Side-chain replacements in a minibinder against a Balnearium lithotrophicum excisionase-family protein

Target sequence: MPTVREAFKKKFSIFITSFAEYLEELIPQKPFFSTEEVAEIFGVRPKTVRKWIYSGKVRATKLGTQWRIPRNELIEFAANNNSWLIE

Starting binder sequence: QSYHKRFIRRNRKRARKGQKLIKKLDAYENGGEEEEEEEEDEEEEEEEEEEEEEEGEGLADLLQQAEKMMAQFESNIEEFKRMIEKLRAQ

Predicted structure:
């Protein structure tokens, strides 16, 4: 019989996976995103997205004064639950 | 746009609470009572809406919280599925 602790961890994992799938569906089908666009998708402030970039959680290229974040980086970021949950 | 943002913010908060509860449950199983690495993120956006933790966080209290949160997760999982279907139909 699974303990309550084991049952909770399983349900939490399913919740997190479902949440990540929802976030992935929100990511539009285009190759690059601005920090503002990423902020809208993940429900955070643009400065939080910049923190993710500076800390290496999201890889991006700076074009002039603007960040360009590839779609594949956002997909990978959303799938890595620990990266966006903490912040 | 703003609808998705608020929905996501609410569920991120629930996810953080769930992760904290897992850490507390793991601490009890390992015989430790230390609550290390609490959230020092300084999330000033919603200081007024945070829920106070219940007093007397013994094991029985934590297990009761876990069962309550599992019911919430079930509801949220179904909600995510519905939202995904809606997005895919567009």
């Amino acid at each position: 019989m699974p303990t309550v602790r084991e049952a909770f961890k399983k349900k939490f994992s399913i919740f997190i996976t479902s949440f990540a799938e929802y976030l992935e569906e929100l990511i539009p089908q285009k190759p690059f995103f601005s920090t503002e666009e990423v902020a809208e998708i993940f429900g955070v402030r643009p400065k939080t997205v910049r923190k993710w970039i500076y800390s290496g959680k999201v890889r991006a290229t700076k074009l002039g004064t603007q960040w360009r974040i590839p779609r594949n980086e956002l997909i990978e970021f959303a799938a890595n639950n620990n990266s966006w949950l903490i912040e | 746009q703003s609808y998705h943002k608020r929905f996501i913010r609410r569920n991120r908060k629930r996810a953080r609470k769930g992760q904290k509860l897992i850490k507390k449950l793991d601490a009890y199983e390992n015989g430790g009572e230390e609550e290390e690495e609490e959230e020092e993120d300084e999330e000033e956006e919603e200081e007024e809406e945070e829920e106070e933790e219940e007093e007397g966080e013994g094991l029985a209290d934590l297990l009761q919280q876990a069962e309550k949160m599992m019911a919430q997760f079930e509801s949220n999982i179904e909600e995510f599925k519905r939202m995904i279907e809606k997005l895919r139909a567009q």

The target was an excisionase-family DNA binding domain-containing protein, or possibly one domain of it. The site centred on a helical stretch displaying Phe8, Phe12, Phe15, Phe19 and Tyr22, flanked by charged residues such as Arg5, Lys9, Lys11 and Glu25. The 90-residue binder laid two helices, joined by an acidic loop, along this surface. All structures and binding effects were computed rather than measured, and may be mistaken.

Each variant was made from the baseline, the best design up to that point. Replacements always refer to binder residues.

Arg12→Glu replaced a first-helix arginine that lay against target Phe19 and hydrogen-bonded to the backbone of target Trp84. The predicted hold on the target was looser. Glutamate still touched Phe19, but the hydrogen bond disappeared, as did a salt bridge from binder Glu74 to target Lys11. A carboxylate probably suited these aromatic surroundings poorly.

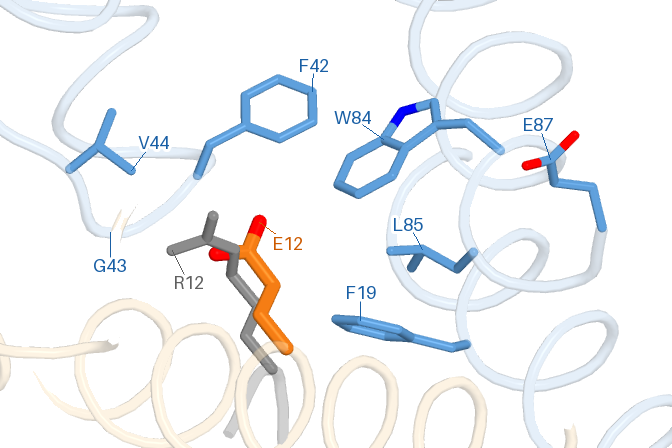
Arg12→Glu near target Phe19, Phe42 and Trp84, with the old side chain gray, the new one orange and target residues blue. These views use one predicted model apiece and draw its polar contacts as dashes; the discussion ignores those that don't recur across predictions.

Gln19→Asn shortened a first-helix side chain that only grazed target Phe12, Asn82 and Ile86. Predicted binding held steady, and the baseline stayed. Asparagine settled against Ile86, but exchanging one amide for another at a marginal contact apparently mattered little.

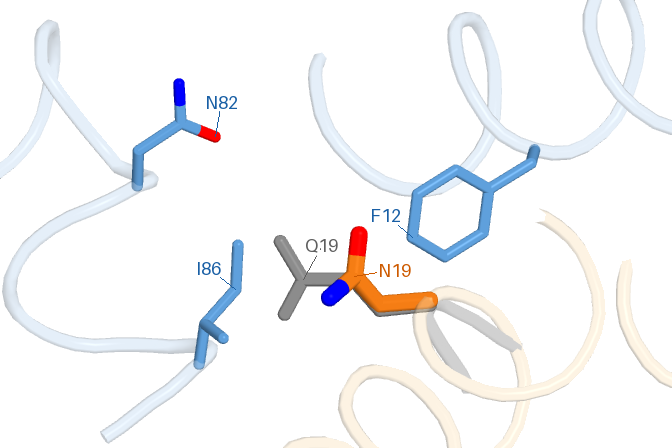
Gln19→Asn beside target Phe12, Asn82 and Ile86.

His4→Val/Ile8→Trp/Arg12→Glu altered one face of the first helix. The histidine had hydrogen-bonded to target Tyr22 and touched Leu26, the isoleucine had sat among target Phe19, Tyr22, Leu23 and Phe42, and the arginine had met target Phe19 and Trp84. The variant showed a large loss in predicted affinity. Valine scarcely reached the target, tryptophan met target Phe19, Phe42 and Phe77, and glutamate rested on Trp84. Lost hydrogen bonds and extra bulk may have compounded the cost of the glutamate.

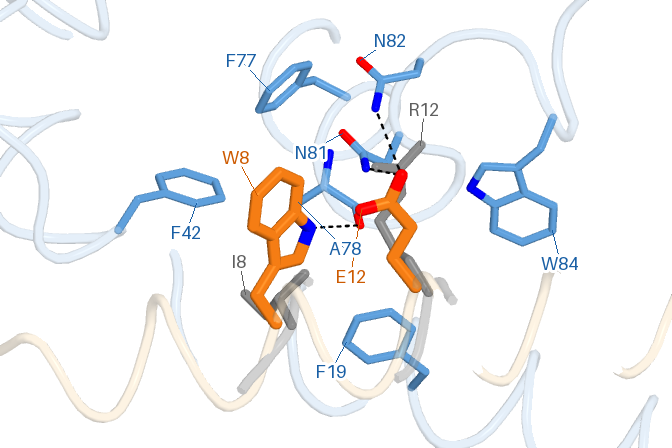
Ile8→Trp/Arg12→Glu near target Phe19, Phe42, Phe77 and Trp84, with the old binder laid onto the new pose.

Arg9→Lys/Leu25→Glu changed two first-helix residues, an arginine that brushed target Gly43 and a leucine lying along target Arg5. The pair was predicted to render the binder far less potent at binding. No reliable bound arrangement emerged, so contacts could not explain the result or divide the blame.

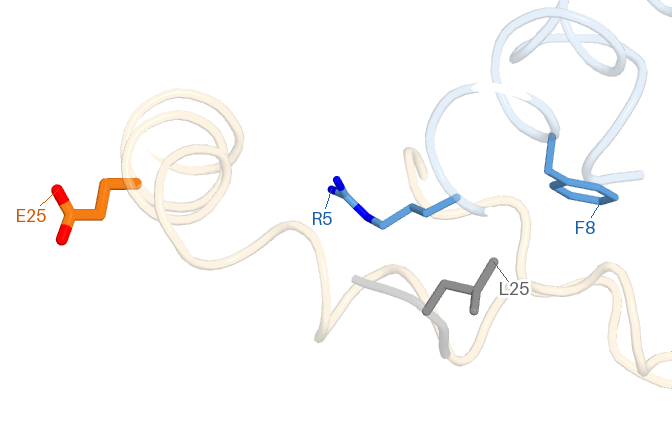
Leu25→Glu near target Arg5 and Phe8, with the variant laid onto the earlier design's pose.

In Arg16→Lys/Leu21→Ile/Phe73→Leu, the arginine had skimmed target Leu85, the leucine had touched target Phe8, and the second-helix phenylalanine had nestled among target Phe8, Lys11, Phe12 and Phe15. The replacements left an about equally good binder in the prediction and were not kept. Binder Ile21 and Leu73 retained their predecessors' partners, while the lysine reached target Glu87. Position 73 thus seemed not to require an aromatic ring.

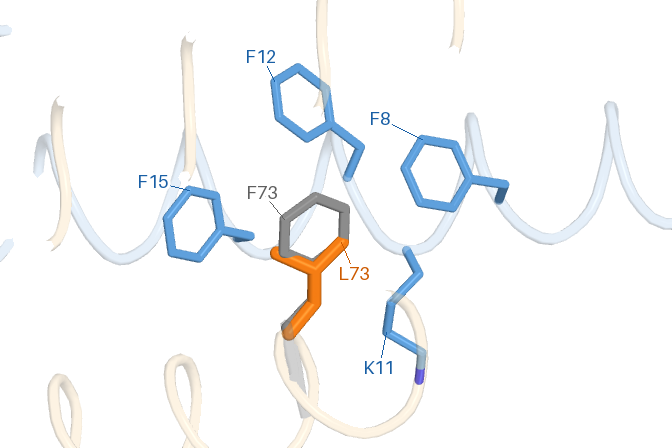
Phe73→Leu among target Phe8, Lys11, Phe12 and Phe15.

Leu25→Asp/Phe73→His replaced the leucine beside target Arg5 and the phenylalanine among target Phe8, Lys11, Phe12 and Phe15. The modelled hold was far looser, and the binder could not be placed with confidence. Making two hydrophobic contacts polar was a plausible cause, though neither replacement was tested alone.

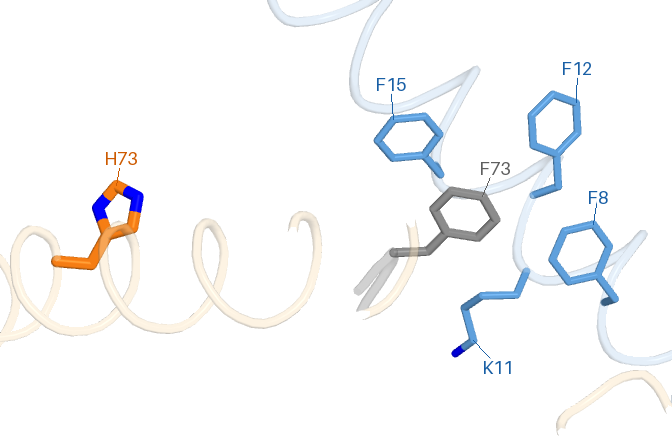
Phe73→His among target Phe8, Lys11, Phe12 and Phe15, with the variant laid onto the earlier design's pose.

Phe80→Tyr added a hydroxyl to a second-helix ring bordered by target Phe15, Ser18, Phe19 and Tyr22. Predicted binding deteriorated. Tyrosine kept those neighbours, but binder His4 and Ile8 no longer packed against Tyr22. The hydroxyl may have been awkward to bury, disturbing the nearby packing.

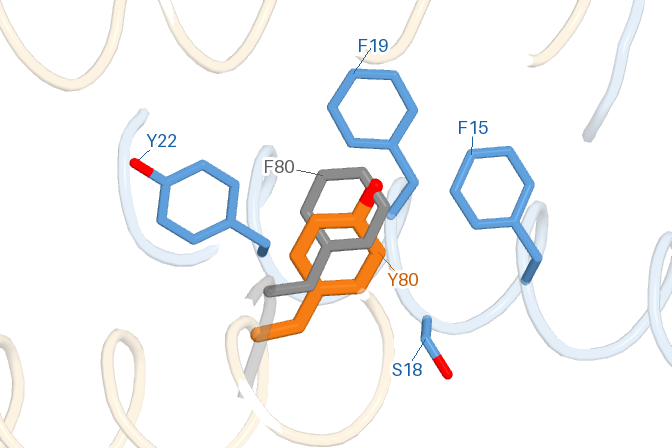
Phe80→Tyr against target Phe15, Ser18, Phe19 and Tyr22.

Ile8→Thr/Leu21→Ala/Ile84→Leu involved both helices. Binder Ile8 had contacted target Phe19, Tyr22, Leu23 and Phe42, binder Leu21 target Phe8, and binder Ile84 target Glu21, Tyr22 and Glu25. Computed affinity fell far below the baseline's. There was no trustworthy pose to inspect, so the loss of hydrophobic bulk at positions 8 and 21 remained only a possible explanation.

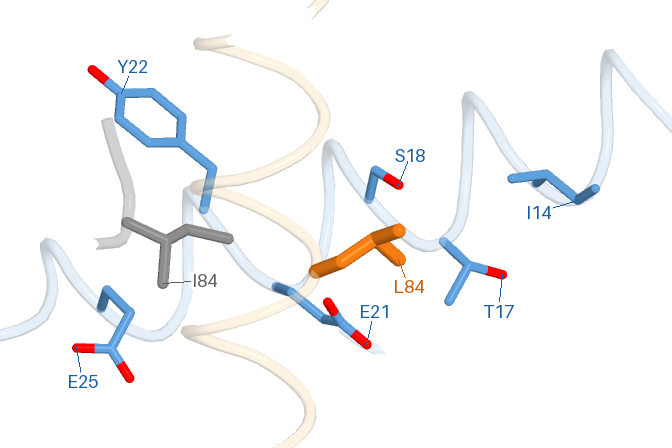
Ile84→Leu near target Glu21, Tyr22 and Glu25, with the variant laid onto the earlier design's pose.

Arg12→Met removed the charge from the residue that touched target Phe19 and bonded to the Trp84 backbone. It rendered the binder more potent in predicted binding and became the baseline. Methionine gave up the hydrogen bond but lodged among target Phe19, Phe42, Phe77 and Ala78, and binder Arg9 gained a hydrogen bond to the Phe42 backbone. Although some packing was lost elsewhere, this hydrophobic pocket apparently preferred a flexible nonpolar chain to either arginine or glutamate.

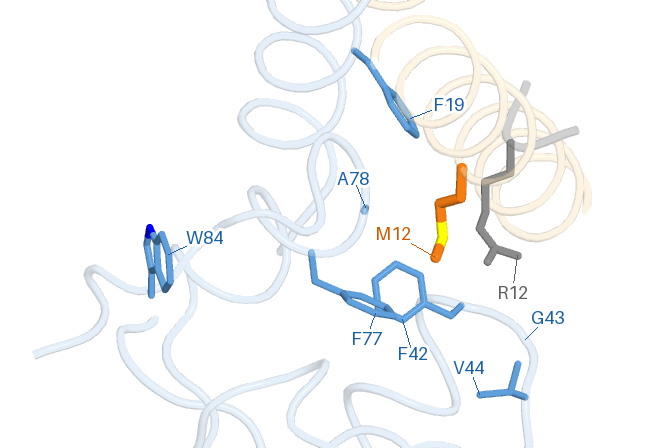
Arg12→Met among target Phe19, Phe42, Phe77, Ala78 and Trp84.

Met12→Gly/Phe73→Ala cut back that methionine and the phenylalanine among target Phe8, Lys11, Phe12 and Phe15. This left a far weaker predicted binder. Glycine made almost no contact, alanine reached only Phe15, and binder Lys5 lost its salt bridge to target Glu40. Emptying two hydrophobic pockets probably explained the drop, in unknown shares.

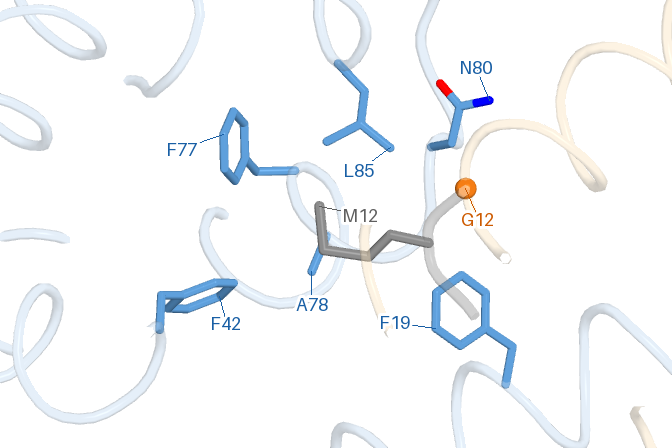
Met12→Gly near target Phe19, Phe42, Phe77 and Ala78.

Arg16→Thr/Ala66→Asp/Arg88→Lys changed a first-helix arginine touching target Asn81 and, in the second helix, an alanine against target Phe8 and an arginine salt-bridged to target Glu21 and Glu25. The computed hold was looser. Threonine found no lasting partner, aspartate sat against Phe8, and lysine touched Glu25 without either salt bridge. Both the charge beside an aromatic ring and the missing ion pairs could have contributed.

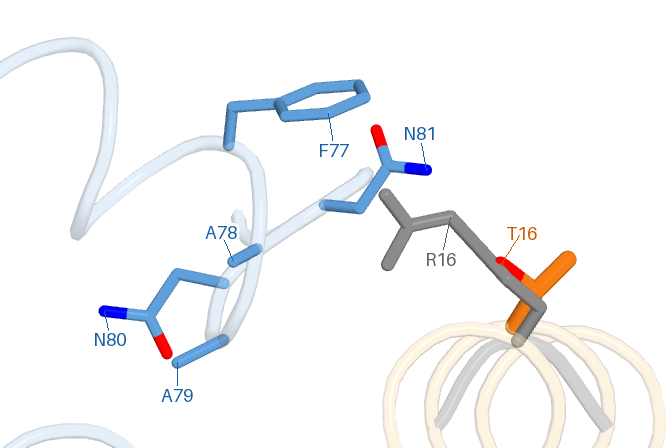
Arg16→Thr near target Ala79, Asn80 and Asn81.

His4→Asn/Ala15→Val replaced the histidine on target Tyr22 and Leu26 and a first-helix alanine just within reach of target Phe12, Phe15, Ile16 and Ala79. Modelled binding held steady, and neither replacement was kept. Asparagine preserved the Tyr22 hydrogen bond without the packing, while valine engaged target Phe15, Ile16, Phe19, Ala79 and Asn80. The added contacts brought no evident net benefit.

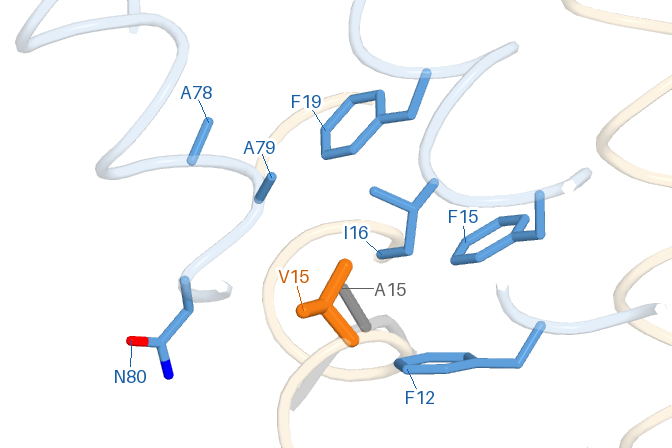
Ala15→Val among target Phe15, Ile16, Phe19, Ala79 and Asn80.

His4→Asn alone exchanged the ring that met target Tyr22 and Leu26 for a small amide. The variant showed parity in predicted affinity with the baseline, which was retained. This time asparagine made no stable contact, suggesting that the hydrogen bond from position 4 was dispensable and that the preceding valine had been roughly neutral too.

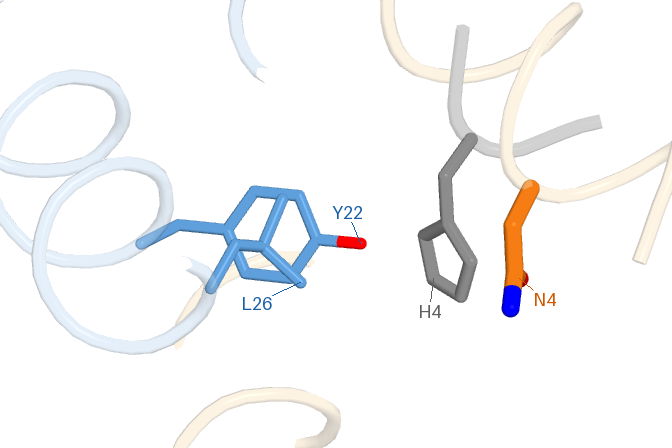
His4→Asn beside target Tyr22 and Leu26.

Ala15→Ile/Phe80→Met changed the alanine that grazed target Phe12, Phe15, Ile16 and Ala79, and the ring bordered by target Phe15, Ser18, Phe19 and Tyr22. The pair was predicted to make binding more potent, and both were carried forward. Isoleucine turned the glancing contacts into full packing and added Phe19, while methionine kept the ring's partners. Better filling at position 15 was plausible, but valine had added contacts there without a gain, so methionine's flexibility may also have mattered.

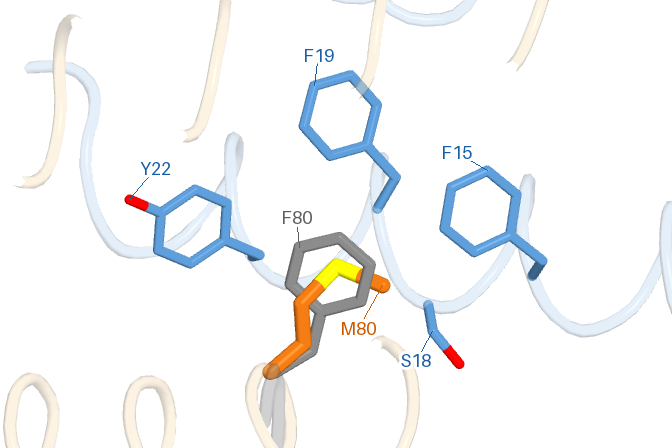
Phe80→Met against target Phe15, Ser18, Phe19 and Tyr22.

Ala66→Ile/Met70→Pro/Met80→Arg ran along the second helix. Position 66 had touched target Phe8, position 70 target Ala7, Phe8 and Lys11, and position 80 the patch around target Phe19. The result was a far weaker binder in the model. The pose shifted, bringing isoleucine among target Phe8, Phe12 and Phe15, proline to target Ser18, and arginine to target Leu26 and the Glu25 backbone. Proline may have distorted the helix, and arginine's charge probably resisted burial among aromatic rings.

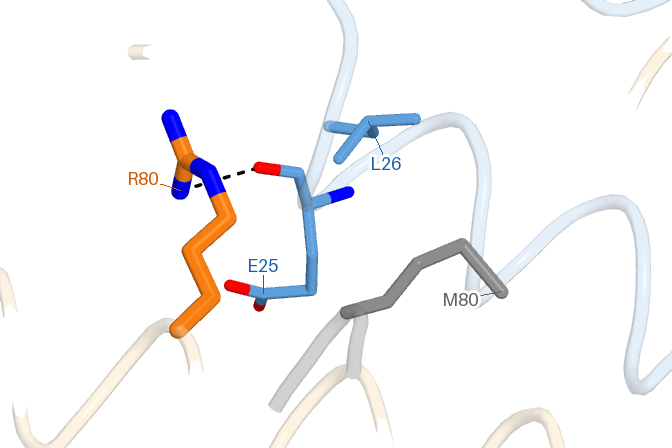
Met80→Arg near target Glu25 and Leu26, with the old binder laid onto the new pose.

Ile22→Lys/Ala66→Phe replaced a first-helix isoleucine against target Phe8, Lys9 and Phe12, and the alanine that also met Phe8. The predicted hold was much looser. Lysine still touched Phe8 but lay near the like-charged target Arg5, and phenylalanine met target Val4 and Phe8. Binder Leu21 lost Phe8, and binder Asp26 lost its salt bridge to Lys9. Repulsion and crowding were both likely contributors.

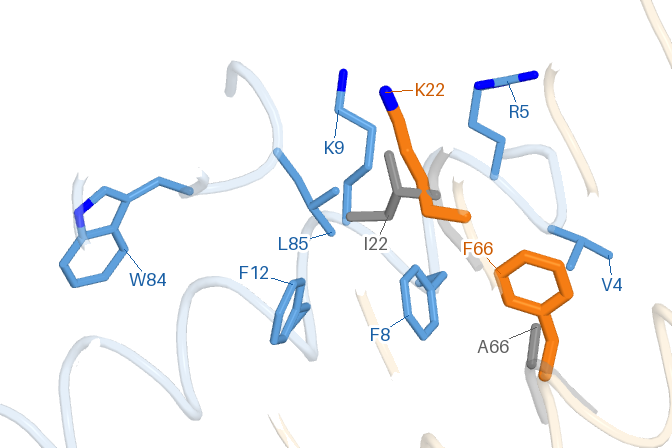
Ile22→Lys/Ala66→Phe around target Val4, Arg5, Phe8, Lys9 and Phe12.

Lys5→Ala/Glu40→Asp/Ile77→Met changed a first-helix lysine that paired with target Glu40 and touched Phe42 and Gly43, a loop glutamate with no lasting contact, and a second-helix isoleucine on target Ile14, Phe15 and Ser18. Predicted binding improved, and all three entered the baseline. Alanine kept only Phe42, aspartate remained free, and methionine had the same partners as isoleucine. Methionine may have fitted more comfortably, but the contacts did not explain the gain or single out a replacement.

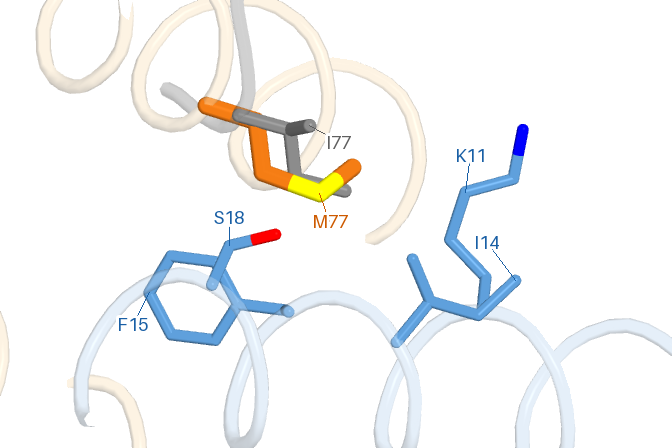
Ile77→Met beside target Lys11, Ile14, Phe15 and Ser18.

Asp26→Ala/Glu29→Asn neutralised two first-helix acids, both salt-bridged to target Arg5 and the aspartate also to target Lys9. Expected affinity was on a par with the baseline's, and the acids were retained. Alanine hardly reached Arg5, and asparagine touched target Met1. The salt bridges probably contributed little overall, as is common where water competes for charged groups.

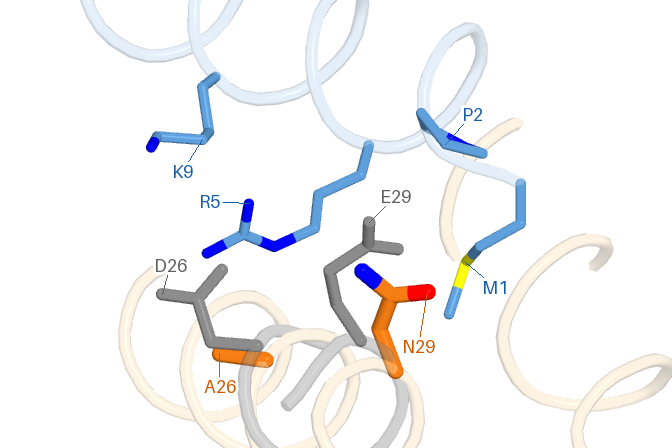
Asp26→Ala/Glu29→Asn near target Met1, Arg5 and Lys9.

Asn11→Pro replaced a first-helix residue lying against target Phe15 and Phe19. It rendered the binder far less potent in computed binding. Proline kept both contacts, but binder His4 lost its hold on target Tyr22. Since that interaction had seemed dispensable, the likelier cause was distortion of the helix by proline, which cannot donate a backbone hydrogen bond.

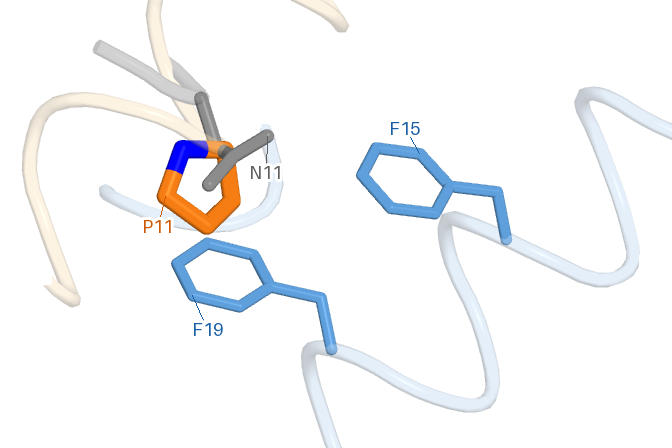
Asn11→Pro against target Phe15 and Phe19.

The best design overall carried Lys5→Ala/Arg12→Met/Ala15→Ile/Glu40→Asp/Ile77→Met/Phe80→Met. It was predicted to bind far better than the starting design, with a confidently modelled interface.

Final binder sequence: QSYHARFIRRNMKRIRKGQKLIKKLDAYENGGEEEEEEEDDEEEEEEEEEEEEEEGEGLADLLQQAEKMMAQFESNMEEMKRMIEKLRAQ

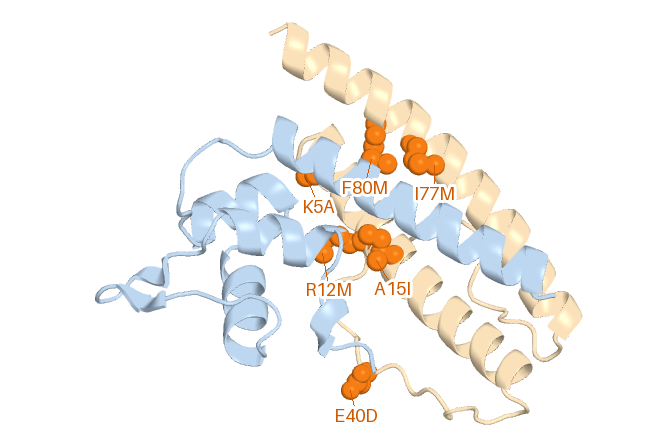
The final complex, with the target pale blue, the binder pale orange and side chains that differ from the start as orange spheres.

The predictions favoured two intact helices covering the target's aromatic stretch with nonpolar side chains. The clearest preference was for methionine at binder position 12, in the pocket of target Phe19, Phe42, Phe77 and Ala78. Binder Ile15, Met77 and Met80 gathered around target Phe15 in the best design, although each arrived alongside other replacements. Position 73 accepted phenylalanine or leucine. Combined variants suggested, less directly, keeping aliphatic residues at binder positions 8, 21, 22 and 25, alanine at 66, and arginine at 88 opposite target Glu21 and Glu25. The polar contacts from binder positions 4, 5, 26 and 29 appeared expendable.

The predictions disfavoured glutamate at position 12, tyrosine at 80 and proline within the helices. They also went against variants that stripped back buried hydrophobic side chains, pressed charges against the target's phenylalanines, or placed a positive charge beside target Arg5.